# Reworking an antibody interface with an archaeal glycogen-binding domain protein

Target sequence: MGRKGYKMKEDTVVFILEDHLDADEVFVVGNFMGWESGEKDWRMELVDGHWELEVEKDRLSGGFDEFTFVVDGEWLDADKDAENVNYCAGHGYRYVIE

Starting antibody Fv: VH: QVQLVQSGAEVKKPGSSVKVSCKASGGSFYDALTSWVRQAPGQGLEWMGGIVLKYDVTNYAQKFQGRVTITADESTSTAYMELSSLRSEDTAVYYCARTDLTLFALAFWGQGTLVTVSS VL: DIQMTQSPSSLSASVGDRVTITCRASQSVYKFLNWYQQKPGKAPKLLIYAASKLQSGVPSRFSGSGSGTDFTLTISSLQPEDFATYYCQQDYSEYATFGQGTKVEIK

Modelled complex:
């Protein structure tokens, strides 16, 4: 059950999506980049059976952050059973970085 | 094509309760947010709360917390809003509205149910 | 709660005028902002979602712009059928807060 969607490293954060492996493109969207889908710097890469994107921690807001994934233009619901999710009236669940 | 059909108008006395129904046809009932929005005469729209069965989530606006109960029955595709301890200021048209799963805004609205609270 | 404040509360305009209605959120809602039109005796109708995206079937004279806390609904050439009250609404939080409305009257 634990926390999903990312791993925190010493100086970076790695966004991780372990399904939708047949998608053409996957993006990260979050408050730290204005929730704009399709942004080039936030495109994930398919690596060893999962999607990932590693960014410097200073790309985040430095506080309470929320994000999800956009898979081929479709906004993905965060896994509601994960420990790190918030409900949003306009979408459903978002992942939380604390 | 999503349609939302609400129960008929009601006249209630202060201190009683009202339960308004909203039957949906078309679209996905399980996944969508169904919201209840009221409008007092000459006033604006006021969000009361909403329910999503997929997430087992029911949220209430702080103003109505403790007086409103929102439920849904997937087998009949019907949502309900019950408002208790009615007062004259609860006289309003009560709407149900539902999100479109592709755009997530309240794209579908019921016809409204007038609830009149008078002595 | 995130409060939504609309301006003006009402306005009168002539057919053909450009009409601008603003909406301000008490904190950032990013692009999670919708616009609705309501005519007397009718349920509201969705016009704009995600700040700027036009709902299907809505005339192209309607447009939305903005992000963060400041948003605008524009009617480029007002028509007689546009007499209505307009509402903004945020859906970024777990609540779906409406602005107080802007009544547009045709002169």

The target is an AMP-activated protein kinase glycogen-binding domain-containing protein from a Thermoplasmatota archaeon, possibly just one domain of it. The site includes a loop bearing Asn31, Trp35 and Glu36, the strand-loop-strand stretch from Tyr87 to Arg94, and nearby Glu66, Trp75, Asp77 and Lys80.

Antibody residues are always marked heavy or light, and unmarked residues are the target's. Numbering is sequential along each chain. Every structure and binding outcome here comes from computation, not measurement. Each trial is compared with the baseline, the best design so far.

## Trial 1: heavy V57L

Heavy Val57, in CDR-H2, rests against Tyr87. Under V57L, predicted affinity goes up, and the variant becomes the baseline. Leucine meets the same ring, and its longer reach may give a snugger fit.

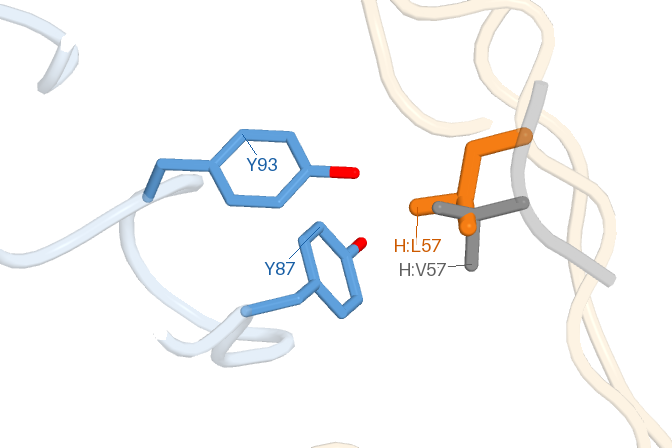
Heavy V57L beside Tyr87 and Tyr93, with the old side chain gray, the new one orange and target residues blue. These views use one predicted model apiece and draw its polar contacts as dashes; some don't hold up in repeat predictions, and the text doesn't count them.

## Trial 2: light Y30I + Y92F

Light Tyr30, in CDR-L1, lies against Asn31 and Trp35. Light Tyr92, in CDR-L3, touches Trp35 and Arg94, hydrogen-bonding to Glu66 and, through its backbone, to Arg94. Swapping in this pair is predicted to leave a far weaker binder, so the baseline stays. No reliable pose emerges. Losing either the first tyrosine's ring or the second's hydroxyl could be responsible.

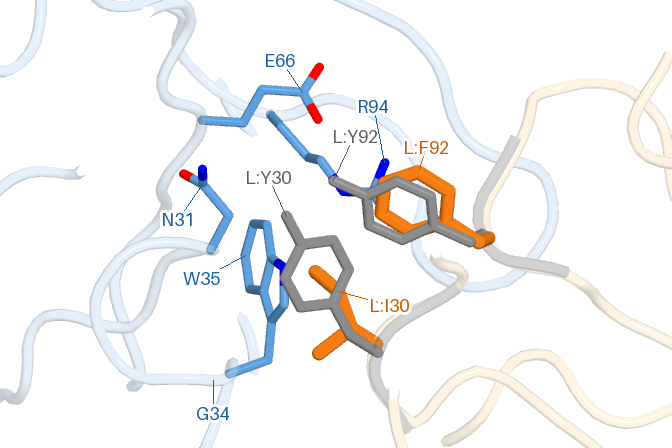
Light Y30I + Y92F laid onto the earlier pose, near Asn31, Trp35, Glu66 and Arg94.

## Trial 3: light F32W

Light Phe32, in CDR-L1, sits against Trp35 and Trp75. In the modelled complex, the F32W variant binds far less favorably than the baseline and is dropped. Its placement is uncertain, but an indole may simply be too large beside two tryptophans.

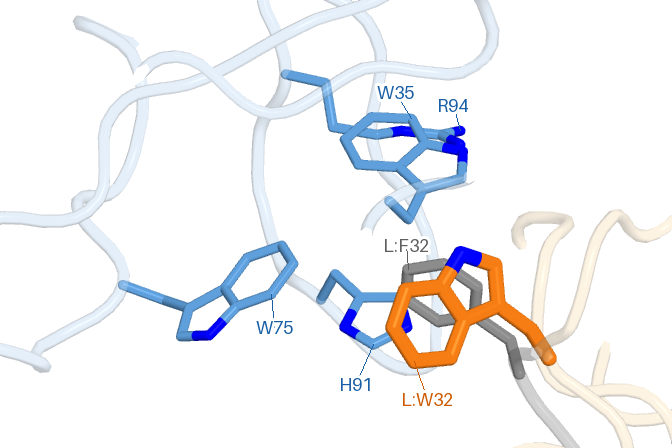
Light F32W with Trp35, Trp75, His91 and Arg94.

## Trial 4: heavy K54R + light Y30I

Heavy Lys54, in CDR-H2, forms a salt bridge with Asp77, while light Tyr30 covers Asn31 and Trp35. Against the target, this pair makes for a much worse predicted binder, with no dependable pose, and is discarded. Arginine keeps the charge and light Y30I also features in trial 2, so suspicion falls on the isoleucine, though neither trial isolates it.

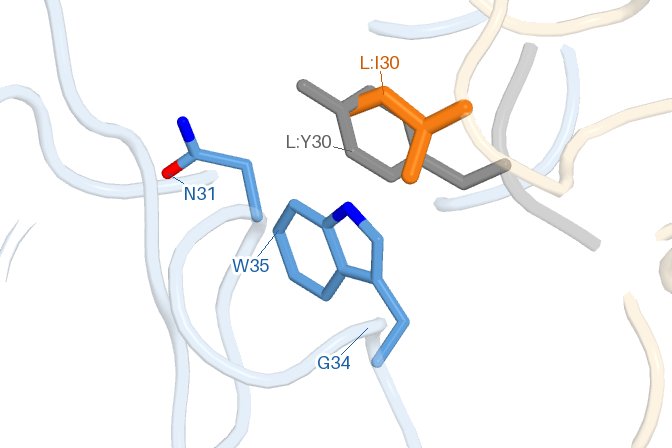
Light Y30I with Asn31, Gly34 and Trp35.

## Trial 5: heavy F104Y + light A96I

Heavy Phe104, in CDR-H3, contacts Trp75, Gly90 and His91; light Ala96, in CDR-L3, only grazes Ala89. Under these replacements, computed affinity rises, and both carry forward.

Heavy Tyr104 lies against His91 and makes a backbone hydrogen bond to it, while light Ile96 reaches Ala89 properly. Nearby, light Asp91 trades its Ala89 and Gly90 contacts for a hydrogen bond to His91, light Phe32 gains His91, and heavy Leu33 gains Gly90. A closer fit around this turn probably helps, but either replacement could be the cause.

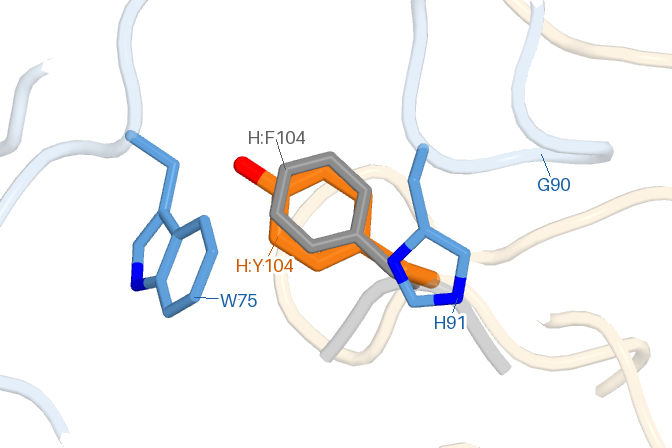
Heavy F104Y with Trp75, Gly90 and His91.

## Trial 6: light K31F + S93G

Light Lys31 forms a salt bridge with Glu36, and light Ser93 shares a main-chain hydrogen bond with Ala89. Swapping in both replacements leaves predicted binding about equal, and the baseline stands. Light Phe31 lies against Trp35 and Trp75, and glycine preserves the main-chain bond. The new aromatic packing may offset losing the salt bridge and some packing along Tyr87 to Ala89.

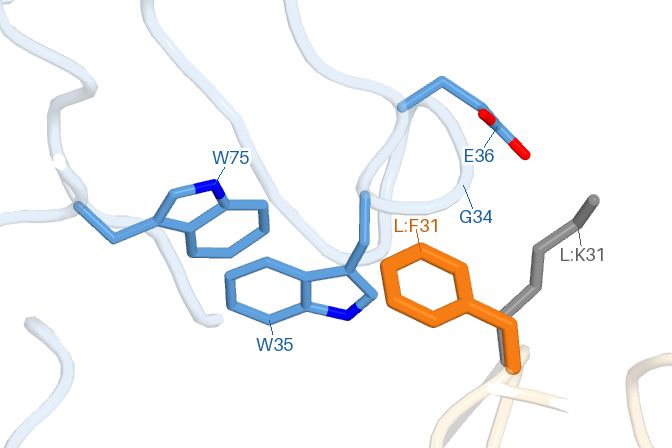
Light K31F with Trp35, Glu36 and Trp75.

## Trial 7: heavy Y55Q + light F32T

Heavy Tyr55, in CDR-H2, hydrogen-bonds to Asp77 and nestles among Lys80, Tyr87, Gly92 and Tyr93. Light Phe32 now touches Trp35, Cys88 and His91. Modelled with the target, the variant binds far less favorably and is set aside. It cannot be placed reliably; removing two rings plausibly strips packing from both chains at once.

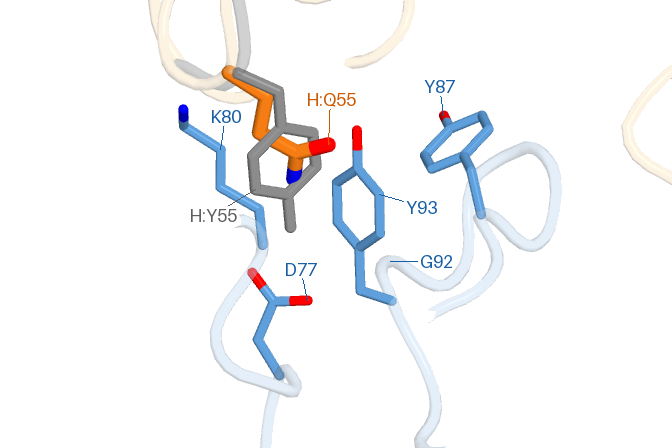
Heavy Y55Q laid onto the earlier pose, near Asp77, Lys80, Tyr87 and Tyr93.

## Trial 8: light F32L

Here light Phe32, against Trp35, Cys88 and His91, changes alone. F32L makes for a far worse predicted binder and is not kept. Leucine retains only His91. Light Asp91 gains main-chain bonds to Ala89 and Gly90, but heavy Leu33 loses both residues and heavy Tyr55 loses Lys80. Taken with the tryptophan result, this suggests a space matched to a phenyl ring.

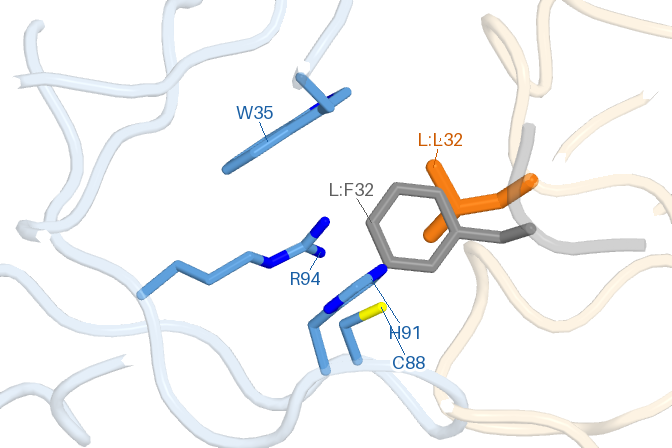
Light F32L with Trp35, Cys88, His91 and Arg94.

## Trial 9: heavy Y104K + light E94K

Heavy Tyr104 holds His91 through packing and a backbone hydrogen bond; light Glu94, in CDR-L3, leans on Tyr87. Under the two lysines, predicted affinity goes up, giving a new baseline. Each keeps its packing partner and the hydrogen bond disappears, so contacts do not explain the gain. Added positive charge may suit this acidic target.

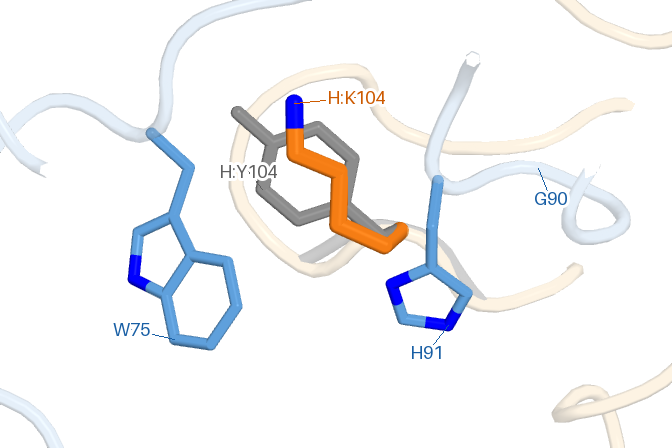
Heavy Y104K with Trp75, Gly90 and His91.

## Trial 10: heavy L57V + K104R

Heavy Leu57 touches Tyr87, and heavy Lys104 touches His91. Swapping in valine and arginine is expected to leave about as good a binder, so the baseline is unchanged. Both contacts persist, arginine hydrogen-bonds to the Gly90 backbone, and heavy Tyr55 loses Lys80. Given trial 1, arginine may be offsetting a cost from valine.

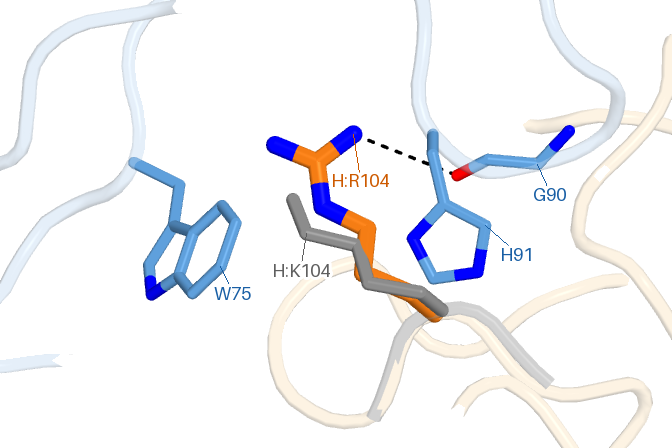
Heavy K104R with Trp75, Gly90 and His91.

## Trial 11: heavy L57V + K104F

Heavy Leu57 and heavy Lys104, on Tyr87 and His91 respectively, revert to their starting identities. In the computed complex, this variant binds far less favorably and is dropped. Valine keeps Tyr87, phenylalanine contacts Gly90 and His91, and heavy Tyr55 again loses Lys80. Only heavy position 104 differs from trial 10, suggesting that a flexible cation suits it better than a nonpolar ring.

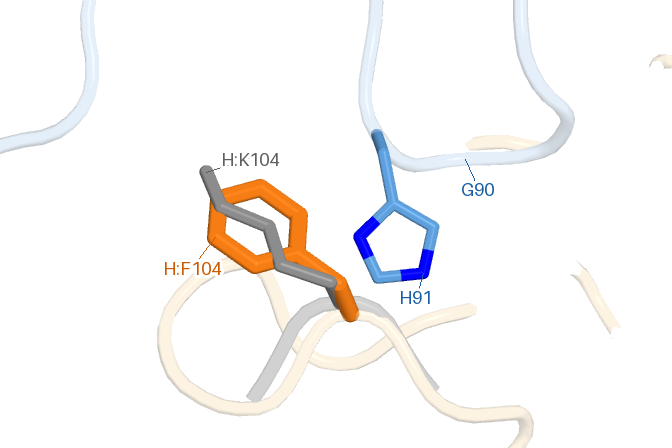
Heavy K104F with Gly90 and His91.

## Trial 12: light Y30H

Light Tyr30 lies over Asn31 and Trp35. Against the target, Y30H makes for a worse predicted binder, so tyrosine stays. Histidine keeps both partners, but its smaller, more polar ring probably covers Trp35 less well.

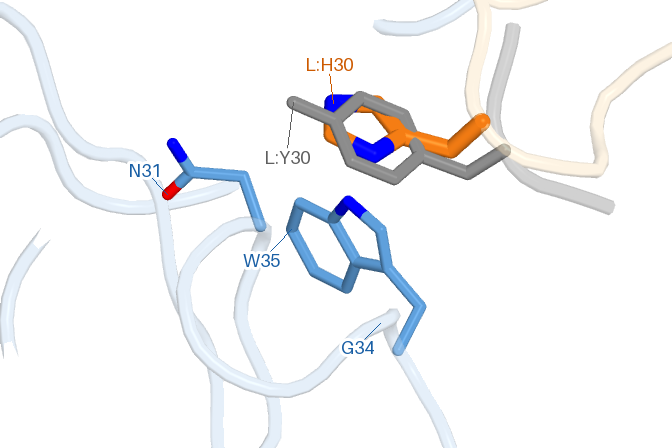
Light Y30H with Asn31, Gly34 and Trp35.

## Trial 13: heavy Y55R + light Y30N

Heavy Tyr55 spans the patch around Asp77 and Tyr87, while light Tyr30 covers Asn31 and Trp35. Under this pair, modelled affinity falls sharply, and neither is kept.

Arginine forms a salt bridge with Asp77 and touches Tyr87 and Tyr93, but misses Lys80 and Gly92. Asparagine only brushes Asn31, Trp35 and Glu66. Among other shifts, light Lys53 takes over Glu36 from light Lys31, and light Asp91 loses its His91 bond. The new charge pairs apparently cannot replace the rings.

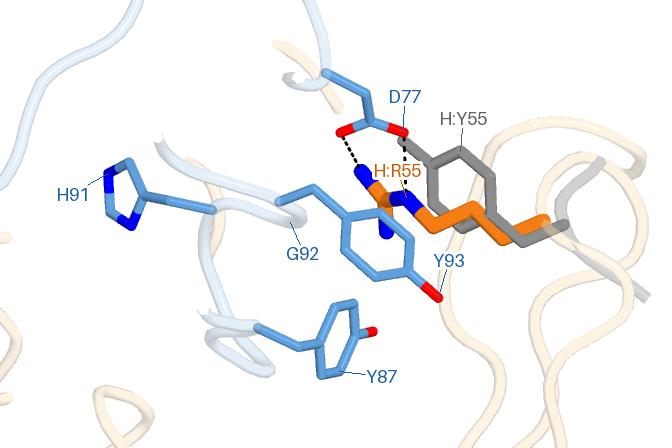
Heavy Y55R near Asp77, Tyr87 and Tyr93, with the old binder laid onto the new pose.

## Trial 14: heavy Y55K

Now heavy Tyr55, with its Asp77 hydrogen bond and broad packing, changes alone. Swapping in lysine is predicted to leave a weaker binder, and the baseline holds. Lysine pairs with Asp77 but otherwise touches only Tyr93, and light Lys94 loses Tyr87. Filling this patch seems to matter more than matching its charge.

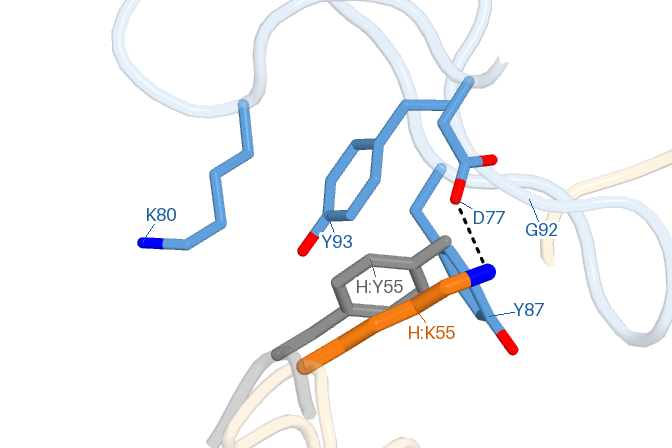
Heavy Y55K with Asp77, Lys80, Tyr87 and Tyr93.

## Trial 15: light K94L

Light Lys94 rests on Tyr87. In the modelled complex, K94L binds less favorably than the baseline and is not retained. Leucine still touches Tyr87, so the loss may reflect the missing positive charge, consistent with trial 9.

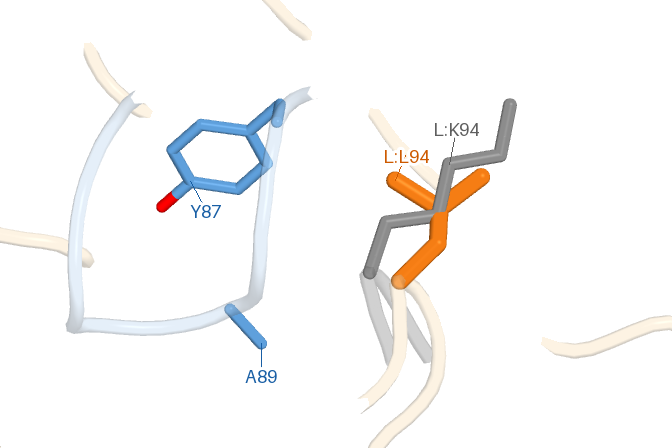
Light K94L with Tyr87 and Ala89.

## Trial 16: heavy L57Y + light D91F

Heavy Leu57 contacts Tyr87; light Asp91, in CDR-L3, touches and hydrogen-bonds to His91. The pair makes for a far worse computed binder and is discarded. Tyrosine keeps Tyr87, but light Phe91 leaves His91 for packing and a main-chain bond with Gly90, which heavy Leu33 loses. Giving up the polar link to His91 is a plausible cause, though bulk at heavy position 57 could contribute.

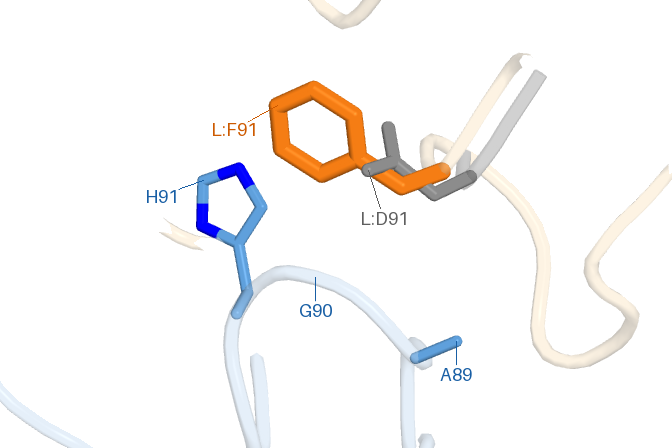
Light D91F with Ala89, Gly90 and His91.

## Trial 17: light S93T

Light Ser93, in CDR-L3, makes a main-chain hydrogen bond with Ala89. Under S93T, predicted affinity goes up, and threonine joins the baseline. That bond persists, while neighboring light Tyr92 switches a hydrogen bond from Glu66 to Trp35. The branched side chain may act indirectly by adjusting the loop.

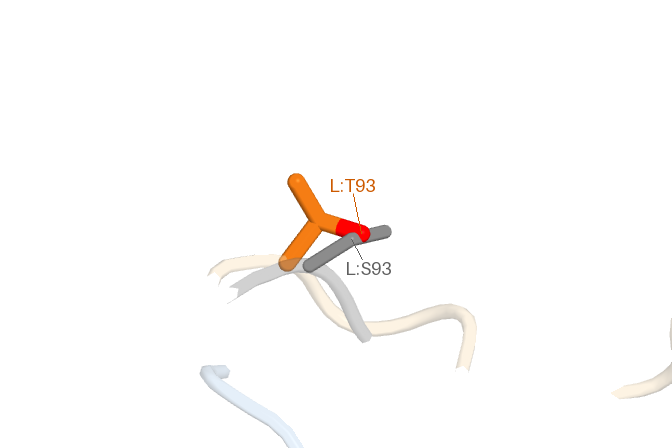
Light S93T, with no target residue close enough to be drawn.

## The resulting design and what the target wants

The best design overall: VH: QVQLVQSGAEVKKPGSSVKVSCKASGGSFYDALTSWVRQAPGQGLEWMGGIVLKYDLTNYAQKFQGRVTITADESTSTAYMELSSLRSEDTAVYYCARTDLTLKALAFWGQGTLVTVSS VL: DIQMTQSPSSLSASVGDRVTITCRASQSVYKFLNWYQQKPGKAPKLLIYAASKLQSGVPSRFSGSGSGTDFTLTISSLQPEDFATYYCQQDYTKYITFGQGTKVEIK

It carries heavy V57L + F104K and light S93T + E94K + A96I, and is predicted to bind far better than the starting antibody, in a well-defined pose.

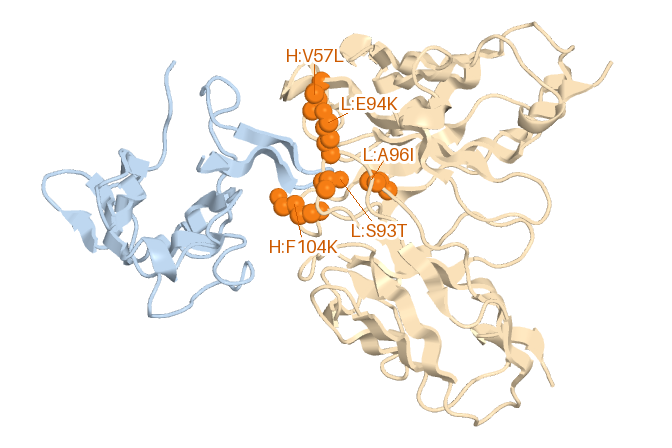
The final complex, with the target pale blue, the binder pale orange and side chains that differ from the start as orange spheres.

The predictions favor an interface built on aromatic rings: heavy Tyr55 between Asp77 and Tyr87, and light Tyr30 and light Phe32 against Trp35. Light Tyr92 joins them, though it is never tested alone. Around Ala89 to His91, the favored design uses heavy Leu33 and light Ile96 for packing, light Asp91 for a polar link, and light Thr93 for a main-chain bond. The predictions also favor leucine at heavy 57, lysine at light 94, and lysine or arginine at heavy 104.

They argue against enlarging or shrinking light Phe32, trimming light Tyr30, or putting nonpolar side chains in place of the two new lysines. Positive charge appears welcome where packing survives, but not at the price of the heavy Tyr55 ring, even when it buys a salt bridge.